# Nanobody substitutions against an actinomycete sensor histidine kinase

The nanobody covers a patch of β-strands and adjoining loops on a sensor histidine kinase from Actinomycetes. The surface mixes charged side chains, including several arginines, with small polar and hydrophobic ones. Nothing here is measured in the lab: structures and outcomes alike are computed predictions.

Target sequence: MTASEAVAMTAYFVVTEAVANTLKHARASTIHVVVGPHRGGLRVEVSDDGAGGARPAFGLTSIRDRVASVGDELTVRSPAGAGTMIRATF

Starting nanobody: DVQLQESGGGSVQAGGSLTLSCTASGLISNDYENGWYRQAPGKERELIATITSSDVPNYKDSVQGRFIITRDNTGDNTKSTVTLQMNRLKPEDTAVYYCNTFDFDRKKDTWGQGTRVTVSS

Predicted starting complex, target first:
């Protein structure tokens, strides 16, 4: 598996897990997924307008670990009552 | 340091419109997210609109279709203006409105001082 294939698989995992978390926990009306180039790499953002207050126990730990395995960092913004945004850059 | 300056608050009759502005300066990159929050008397501060680093807007259901968030980054790389157009205002929209900026490079939130909006029935 090439490095770009590993990044693509990781991006796919981030999107699918983040969307699943929103559907299970956030009671959101809207989910936005953005995947595109960013500073010579790839950026994945998933945001929703749901309940917020995301905790590691709701699958975010697995997303964070997968992103870390390719040498990158996951950013999570999830204030209570204010929805959730997660972002990975590769 | 990032500085936020809010303007545009005031009093208006129900059904009216107001435009809030938030000018951010001192940003070290173009990689940030903005939000508008509000706090009504006796209630907790709530997020009502965001615009992501990719210019994707999101709205809370109570304002969807009435409020429009936009962002203008033209000109100086260290400045942006975030606007909240509020239409068909209702008395329940009465609150102090706060803008927020999150800088992805510094991983830091900055808040405005708040601007009061009063909607009379």
């Amino acid at each position: 598996m090439t490095a770009s294939e590993a990044v693509a698989m990781t991006a796919y995992f981030v999107v699918t897990e983040a969307v699943a978390n929103t559907l299970k926990h956030a009671r959101a009306s809207t989910i936005h997924v953005v995947v595109g180039p960013h500073r010579g790499g790839l950026r994945v953002e998933v945001s929703d307008d749901g309940a917020g207050g995301a905790r590691p126990a709701f699958g975010l730990t697995s997303i964070r670990d997968r992103v870390a395995s390719v040498g990158d960092e996951l950013t999570v913004r999830s204030p209570a009552g204010a929805g959730t945004m997660i972002r990975a850059t590769f | 340091d990032v500085q936020l300056q809010e303007s545009g608050g005031g009093s208006v009759q129900a059904g009216g419109s107001l435009t809030l502005s938030c000018t951010a300066s001192g940003l070290i990159s173009n990689d940030y997210e903005n939000g508008w929050y509000r706090q009504a008397p006796g209630k907790e501060r709530e997020l009502i609109a965001t615009i992501t680093s990719s210019d994707v807007p999101n709205y809370k259901d109570s304002v969807q279709g009435r409020f429009i968030i936009t962002r203008d980054n033209t000109g100086d790389n260290t400045k942006s203006t975030v606007t909240l157009q509020m239409n068909r205002l209702k008395p329940e929209d009465t609150a102090v409105y706060y803008c927020n900026t999150f800088d992805f490079d510094r991983k830091k939130d900055t808040w405005g001082q708040g601007t009061r909006v009063t909607v009379s029935s």

Numbering runs sequentially along each chain, without an antibody scheme, and residues belong to the nanobody unless marked as the target's. At the start, Glu33 in CDR1 and Asp109 in CDR3 form salt bridges with target Arg77, CDR2 hydrogen-bonds to target Arg43 and Glu45, and Phe102 and Phe104 lie against the strands. Each variant is made from the working design, the best so far, and its substitutions carry forward only if it replaces that design.

## 1. Positions 29 and 33

This variant has asparagine in place of Ser29, which grazes target Arg39, and tyrosine in place of Glu33, which pairs with target Arg77. Its predicted affinity exceeds that of the starting nanobody, and it becomes the working design.

Tyr33 gives up the salt bridge but rests against target Arg77 and Met85. Asn29 remains peripheral, and Asp31 gains a salt bridge to target Arg39. The ring's packing is a plausible source of the gain, though neither substitution is tested alone.

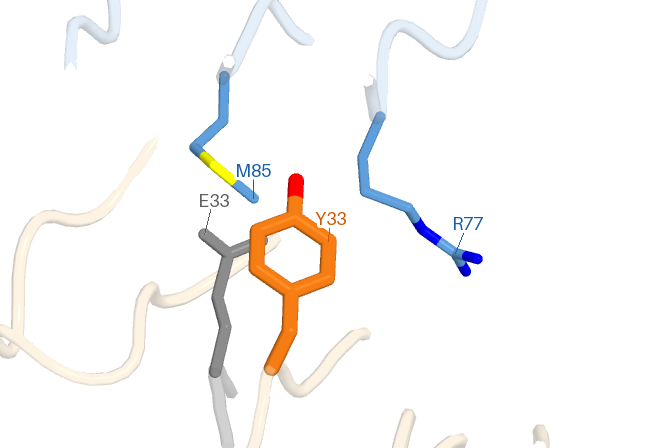
Tyrosine (orange) in place of Glu33 (gray), with target Arg77 and Met85 (blue). Throughout, dashed lines are the polar contacts of just the one model drawn; only those that persist from model to model count as bonds in the text.

## 2. Positions 28 and 57

Serine goes in place of Ile28 and threonine in place of Pro57, at positions without steady target contact. Against the working design, the pair is predicted to leave the nanobody a much poorer binder.

No reliable pose emerges, and contacts do not explain the loss. The original residues may help shape CDR1 and CDR2.

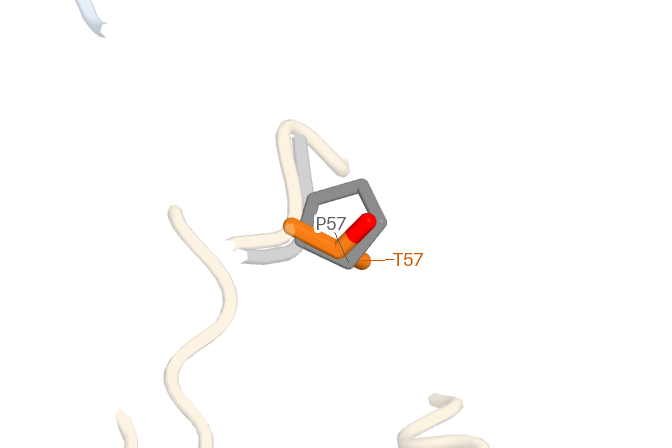
Threonine in place of Pro57, overlaid on the earlier design's pose.

## 3. Positions 58 and 109

Glutamate stands in place of both Asn58, which hydrogen-bonds to the backbone of target Asp49, and Asp109, which pairs with target Arg77. As modelled, this variant is a far weaker binder.

Its placement is uncertain. Glu58 could bring negative charge too near target Asp49, and the longer acid at 109 may fit the salt bridge poorly.

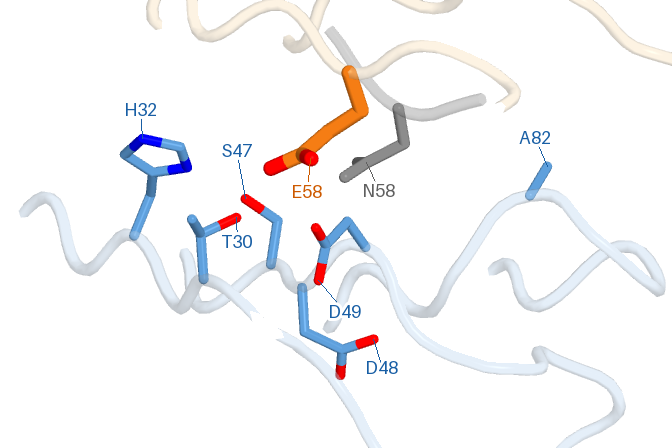
Glutamate in place of Asn58, with target His32, Asp48 and Asp49.

## 4. Positions 54 and 104

Asparagine goes in place of both Ser54 and Phe104. The serine touches target Val34 and hydrogen-bonds to target Arg43 and Glu45, while the phenylalanine covers target Thr75, Met85 and Arg87. Predicted binding goes down sharply.

The complex has no well-defined arrangement. A small amide probably cannot replace the ring's broad packing, and Asn54 may disturb the serine's hydrogen bonds.

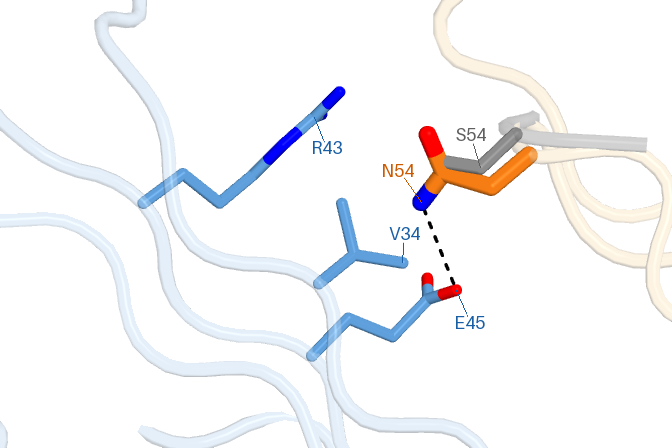
Asparagine in place of Ser54, with target Val34, Arg43 and Glu45.

## 5. Positions 34 and 52

The substitutions are aspartate in place of Asn34, which has no lasting target contact, and asparagine in place of Thr52, which brushes target Glu45 and Met85. The computed affinity exceeds that of the working design, and both are kept.

Asn52 hydrogen-bonds to target Glu45, while Asp34 makes no steady contact. The nanobody shifts: framework Tyr37 now hydrogen-bonds to target Arg77 and takes over from Leu47 against target Ala82, and Asn58 meets target His32. Asp31 loses target Arg39, and Tyr33 leaves target Arg77. The longer amide at 52 may favor this new seating, but Asp34 could contribute indirectly.

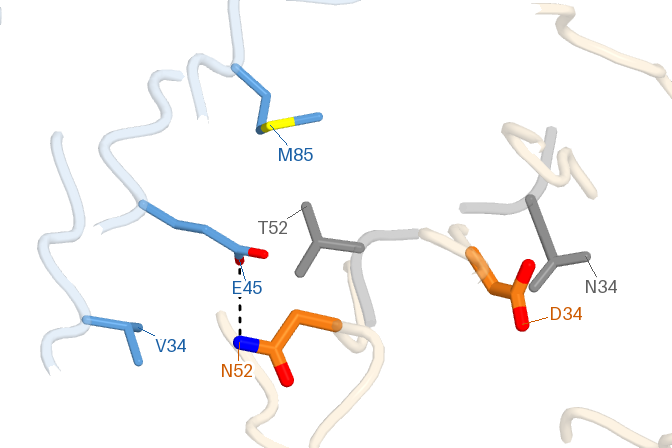
Asparagine in place of Thr52 and aspartate in place of Asn34, with target Val34, Glu45 and Met85.

## 6. Positions 33 and 59

Here lysine is in place of Tyr33, which rests on target Met85, and methionine in place of Tyr59, which skims target Thr30 and His32. The pair is predicted to leave the nanobody a far poorer binder.

No dependable pose is found. Lysine removes the ring and puts positive charge near target Arg77, a likely penalty.

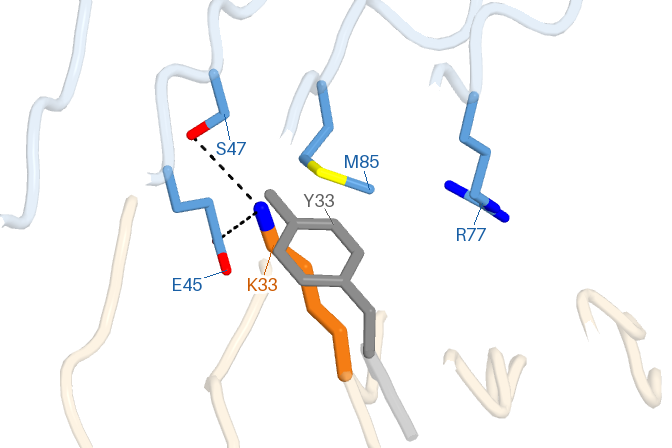
Lysine in place of Tyr33, with target Glu45, Arg77 and Met85.

## 7. Positions 33 and 52

Glutamate in place of Tyr33 and threonine in place of Asn52 restore two starting residues, at positions touching target Met85 and Glu45 respectively. This variant is expected to be a much weaker binder.

Glu33 regains its salt bridge with target Arg77, and Thr52 also hydrogen-bonds to target Glu45. However, the pose shifts, bringing Leu47 onto target Pro79 and Ala82 and breaking the contacts of Tyr37 and Asn58. Overall seating seems to matter more than an extra charge pair.

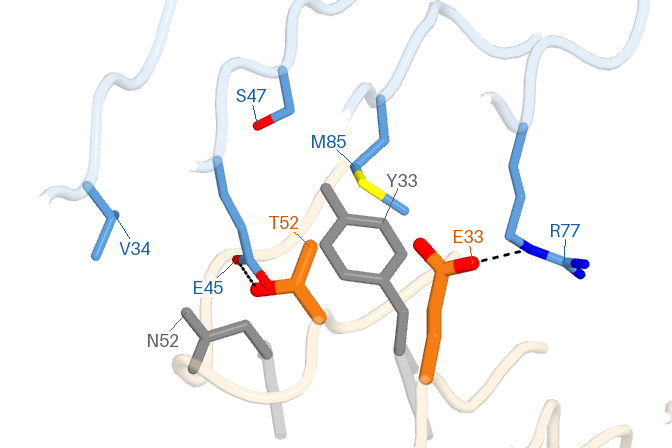
Glutamate in place of Tyr33 and threonine in place of Asn52, with target Glu45, Arg77 and Met85.

## 8. Positions 33 and 102

Tryptophan goes in place of Tyr33, on target Met85, and arginine in place of Phe102, which covers target Thr75, Arg77 and Met85. Modelled binding drops steeply.

The nanobody cannot be placed with confidence. Arg102 would probably repel target Arg77, and tryptophan may be too bulky at 33.

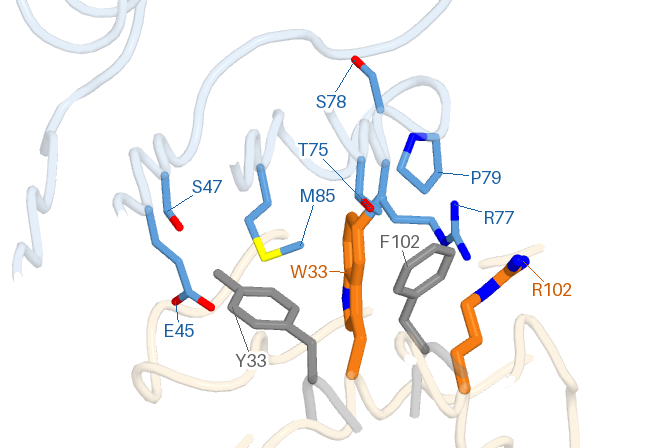
Tryptophan in place of Tyr33 and arginine in place of Phe102, with target Thr75, Arg77 and Met85.

## 9. Positions 33 and 109

This variant carries phenylalanine in place of Tyr33, on target Met85, and serine in place of Asp109, the charge partner of target Arg77. Its predicted affinity trails that of the working design by a wide margin.

The pose is unresolved. Losing the salt bridge is the more obvious cost, although the tyrosine hydroxyl may matter too.

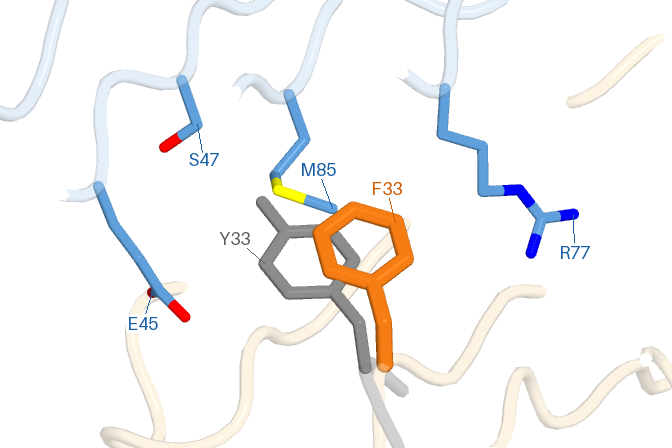
Phenylalanine in place of Tyr33, with target Glu45, Ser47, Arg77 and Met85.

## 10. Positions 31 and 104

Arginine stands in place of Asp31, which pairs with target Arg87, and valine in place of Phe104, which lies on target Thr75, Met85 and Arg87. Together they are predicted to make a much poorer binder.

No convincing complex results. Both may undermine the hold on target Arg87, one by reversing a charge and the other by shrinking the packing surface.

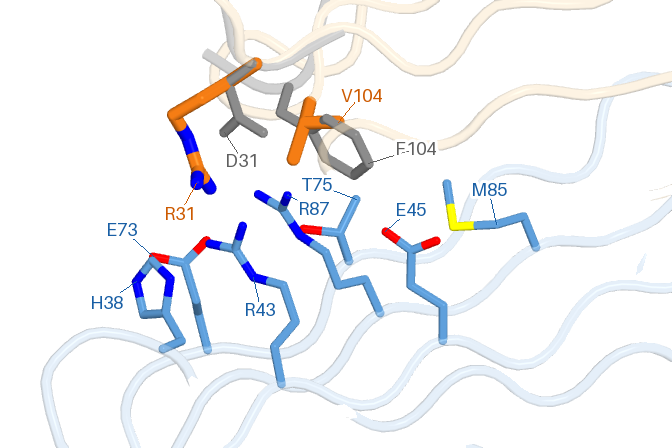
Valine in place of Phe104 and arginine in place of Asp31, overlaid on the earlier pose, with target Thr75, Met85 and Arg87.

## 11. Positions 58 and 100

Serine goes in place of Asn58, which leans on target His32, and valine in place of Asn100, which hydrogen-bonds to target Arg77. The variant is computed to be a far weaker binder.

Its position on the target is unclear. Valine's side chain cannot hydrogen-bond, and serine may be too short to reach the histidine.

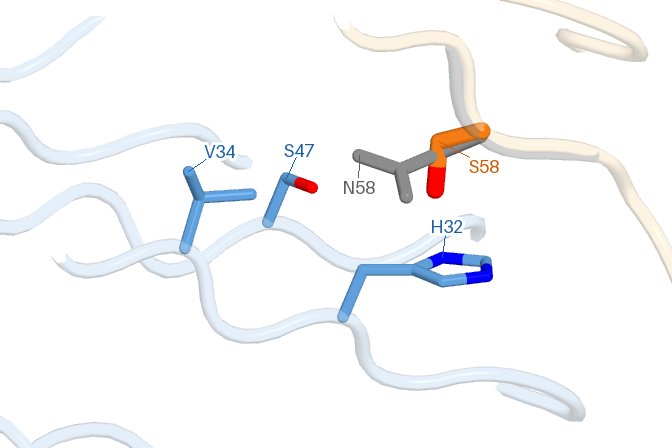
Serine in place of Asn58, overlaid on the earlier pose, with target His32, Val34 and Ser47.

## 12. Positions 33 and 52

Phenylalanine in place of Tyr33, on target Met85, now accompanies tyrosine in place of Asn52, which hydrogen-bonds to target Glu45. Expected binding goes down heavily.

There is no trustworthy pose. A large ring at 52 may crowd the interface, but the missing hydroxyl at 33, shared with variant 9, is also a candidate.

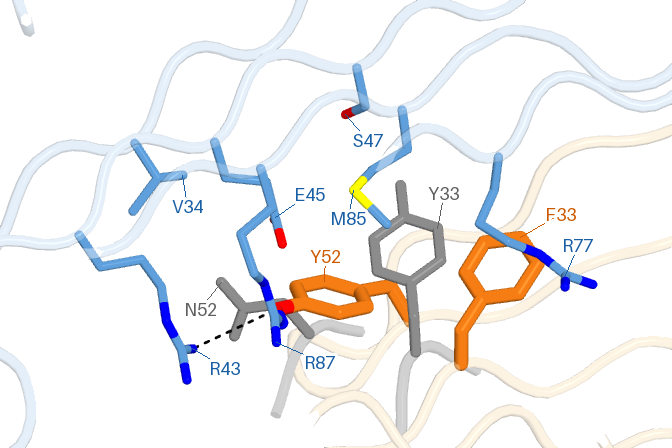
Tyrosine in place of Asn52 and phenylalanine in place of Tyr33, with target Val34, Glu45 and Met85.

## 13. Positions 32 and 59

The substitutions are arginine in place of Tyr32, which has no steady target contact, and aspartate in place of Tyr59, which skims target Thr30 and His32. The predicted affinity exceeds that of the working design, and both carry forward.

Neither new residue holds a contact with the target. Tyr33 regains its packing against target Arg77, while Lys60 loses a salt bridge to target Asp49. These contacts do not clearly explain the gain, which may be an indirect effect on the loops.

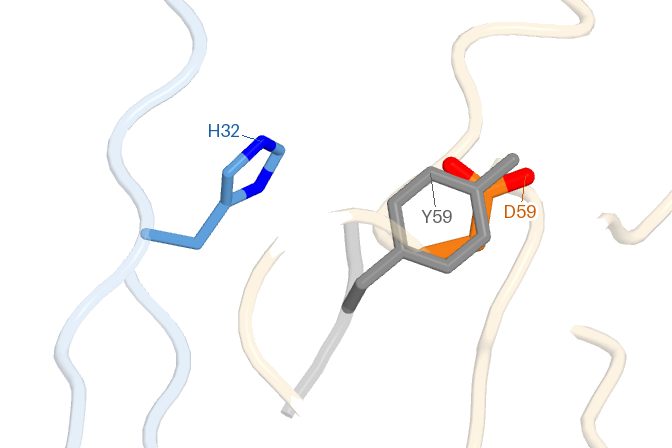
Aspartate in place of Tyr59, with target His32.

## 14. Positions 28 and 52

Serine goes in place of Ile28, which lacks steady target contact, and threonine in place of Asn52, which rests against and hydrogen-bonds to target Glu45. The pair is predicted to leave the nanobody a much poorer binder.

Ser28 makes no lasting contact, and Thr52 only grazes target Glu45, Ser47 and Met85. The pose shifts much as in variant 7: Leu47 and Ser53 gain contacts while Tyr37 loses its own, and here framework Arg45 also releases the backbone of target Ala80. Both variants contain Thr52, suggesting that Asn52 helps set the seating.

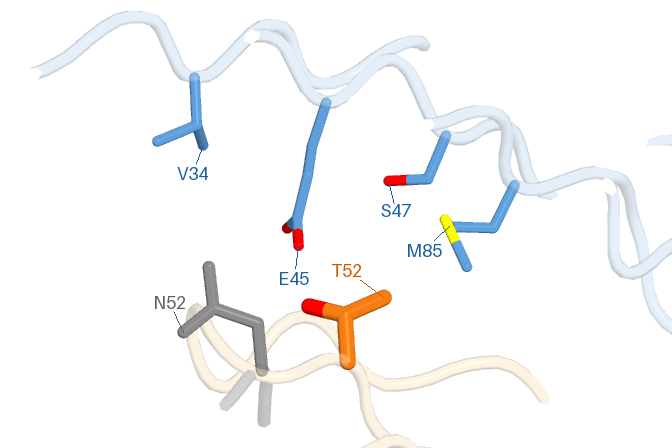
Threonine in place of Asn52, with target Val34, Glu45, Ser47 and Met85.

## 15. Positions 52 and 102

This variant has aspartate in place of Asn52, the partner of target Glu45, and asparagine in place of Phe102, which covers target Thr75, Arg77 and Met85. It is modelled as a far weaker binder.

No pose is well supported. Asp52 would face a like charge, and Asn102 probably forfeits much of the ring's packing.

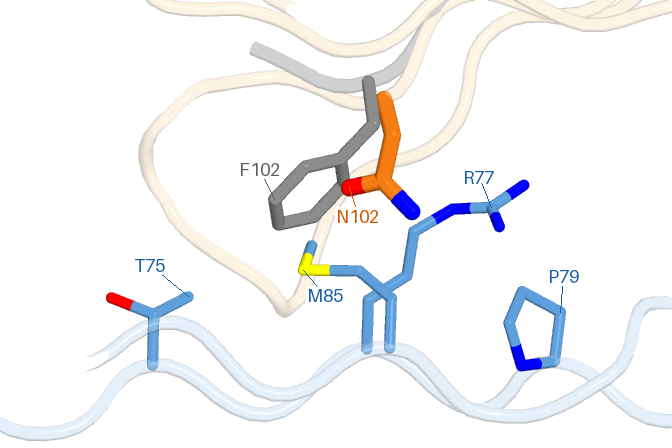
Asparagine in place of Phe102, overlaid on the earlier pose, with target Thr75, Arg77, Pro79 and Met85.

## 16. Positions 52 and 102

At the same two contact sites, proline goes in place of Asn52 and tryptophan in place of Phe102. Predicted binding falls a long way.

Pro52, which cannot donate a hydrogen bond, hardly reaches target Glu45. Trp102 keeps target Arg77 but loses target Thr75 and Met85. Tyr33 comes off target Arg77, and Asp31 gains a salt bridge to target Arg43. The larger ring apparently fits less well, though the lost hydrogen bond could matter as much.

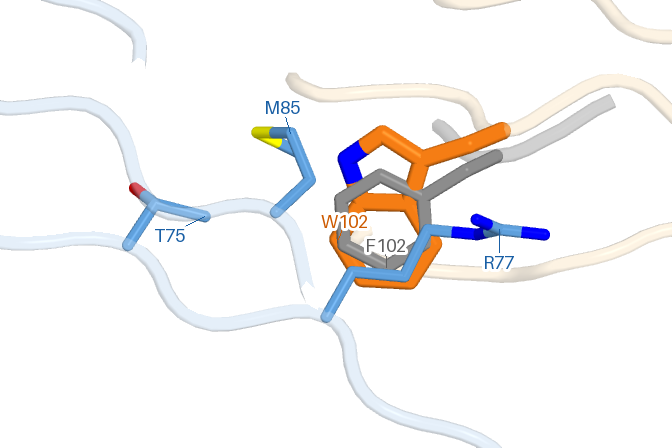
Tryptophan in place of Phe102, with target Thr75, Arg77 and Met85.

## 17. Positions 58 and 109

Glutamine stands in place of Asn58, on target His32, and tyrosine in place of Asp109, paired with target Arg77. The computed affinity trails far behind that of the working design.

The binding geometry is uncertain. Tyrosine cannot supply the salt bridge, a likely cost, and the longer amide may sit poorly at 58.

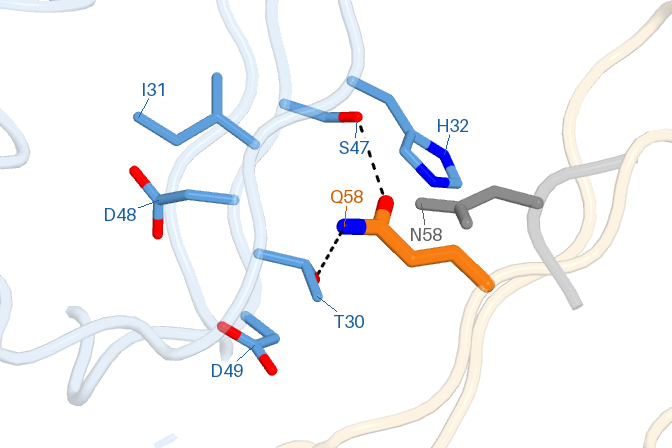
Glutamine in place of Asn58, with target Thr30, His32 and Asp49.

## 18. Positions 104 and 109

Tryptophan goes in place of Phe104, on target Thr75, Met85 and Arg87, with tyrosine in place of Asp109, beside target Arg77. These are predicted to leave the nanobody a far poorer binder.

No clear pose emerges. The missing acid could account for this, so tolerance for tryptophan at 104 remains unknown.

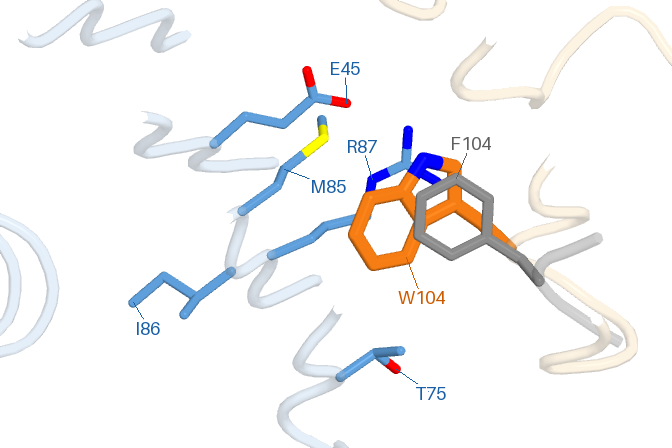
Tryptophan in place of Phe104, with target Thr75, Met85 and Arg87.

## 19. Positions 107 and 109

This variant has histidine in place of Lys107, which pairs with target Glu73 and touches target Thr75, and phenylalanine in place of Asp109, which pairs with target Arg77. It is expected to be a much weaker binder.

The nanobody has no reliable placement, plausibly because CDR3 gives up two salt bridges at once.

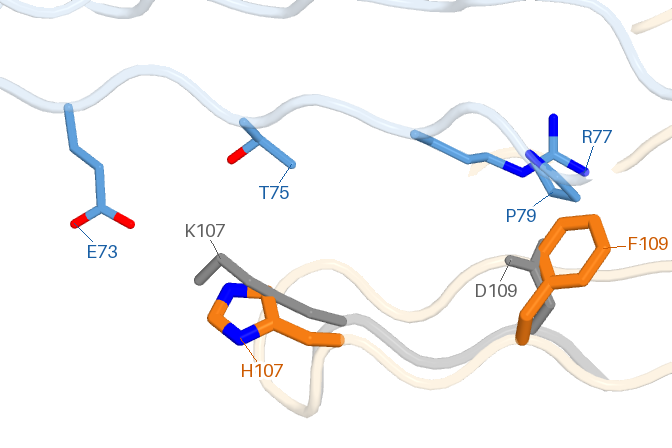
Phenylalanine in place of Asp109 and histidine in place of Lys107, overlaid on the earlier pose, with target Glu73, Thr75 and Arg77.

## The resulting design

The best design overall is variant 13: DVQLQESGGGSVQAGGSLTLSCTASGLINNDRYDGWYRQAPGKERELIATINSSDVPNDKDSVQGRFIITRDNTGDNTKSTVTLQMNRLKPEDTAVYYCNTFDFDRKKDTWGQGTRVTVSS

It differs from the start by Asn29, Arg32, Tyr33, Asp34, Asn52 and Asp59. It is predicted to bind far better than the starting nanobody, with moderate confidence in the modelled interface.

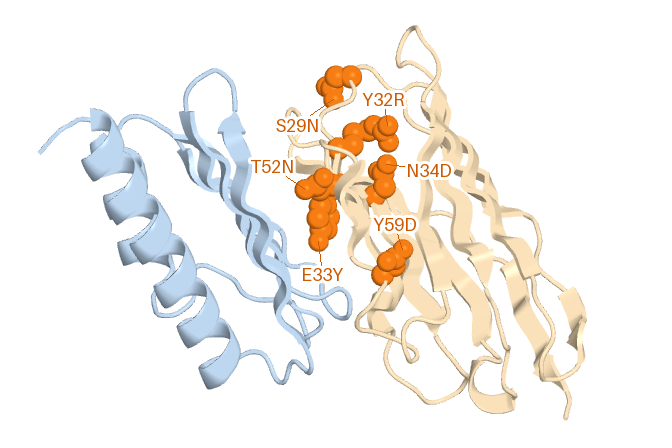
The final complex, with the target pale blue, the nanobody pale orange and side chains that differ from the start as orange spheres.

## What this target wants from a binder

The predictions favor aromatic packing around target Met85. Tyrosine at 33 and phenylalanines at 102 and 104 all touch it, and between them cover target Thr75, Arg77 and Arg87. Target Arg77 is also the polar hub, with hydrogen bonds to Tyr37 and Asn100 and a salt bridge to Asp109.

Around this center, the favored residues are a neutral amide at 52 for target Glu45, an acid at 31 for target Arg87, lysine at 107 for target Glu73 and asparagine at 58 against target His32. The framework takes part too: Tyr37, Arg45 and Trp111 meet the loop bearing target Ala80 and Ala82, and Asp61 touches target Thr30.

The predictions argue against placing like charges opposite target Arg77, Arg87 or Glu45, resizing the three central rings, or replacing Tyr33, Asn52 or Asp109 even with close relatives. Positions without direct contact should not be assumed neutral, since changes there accompany both gains and losses. Because every variant carries two substitutions, each single-position preference remains an inference.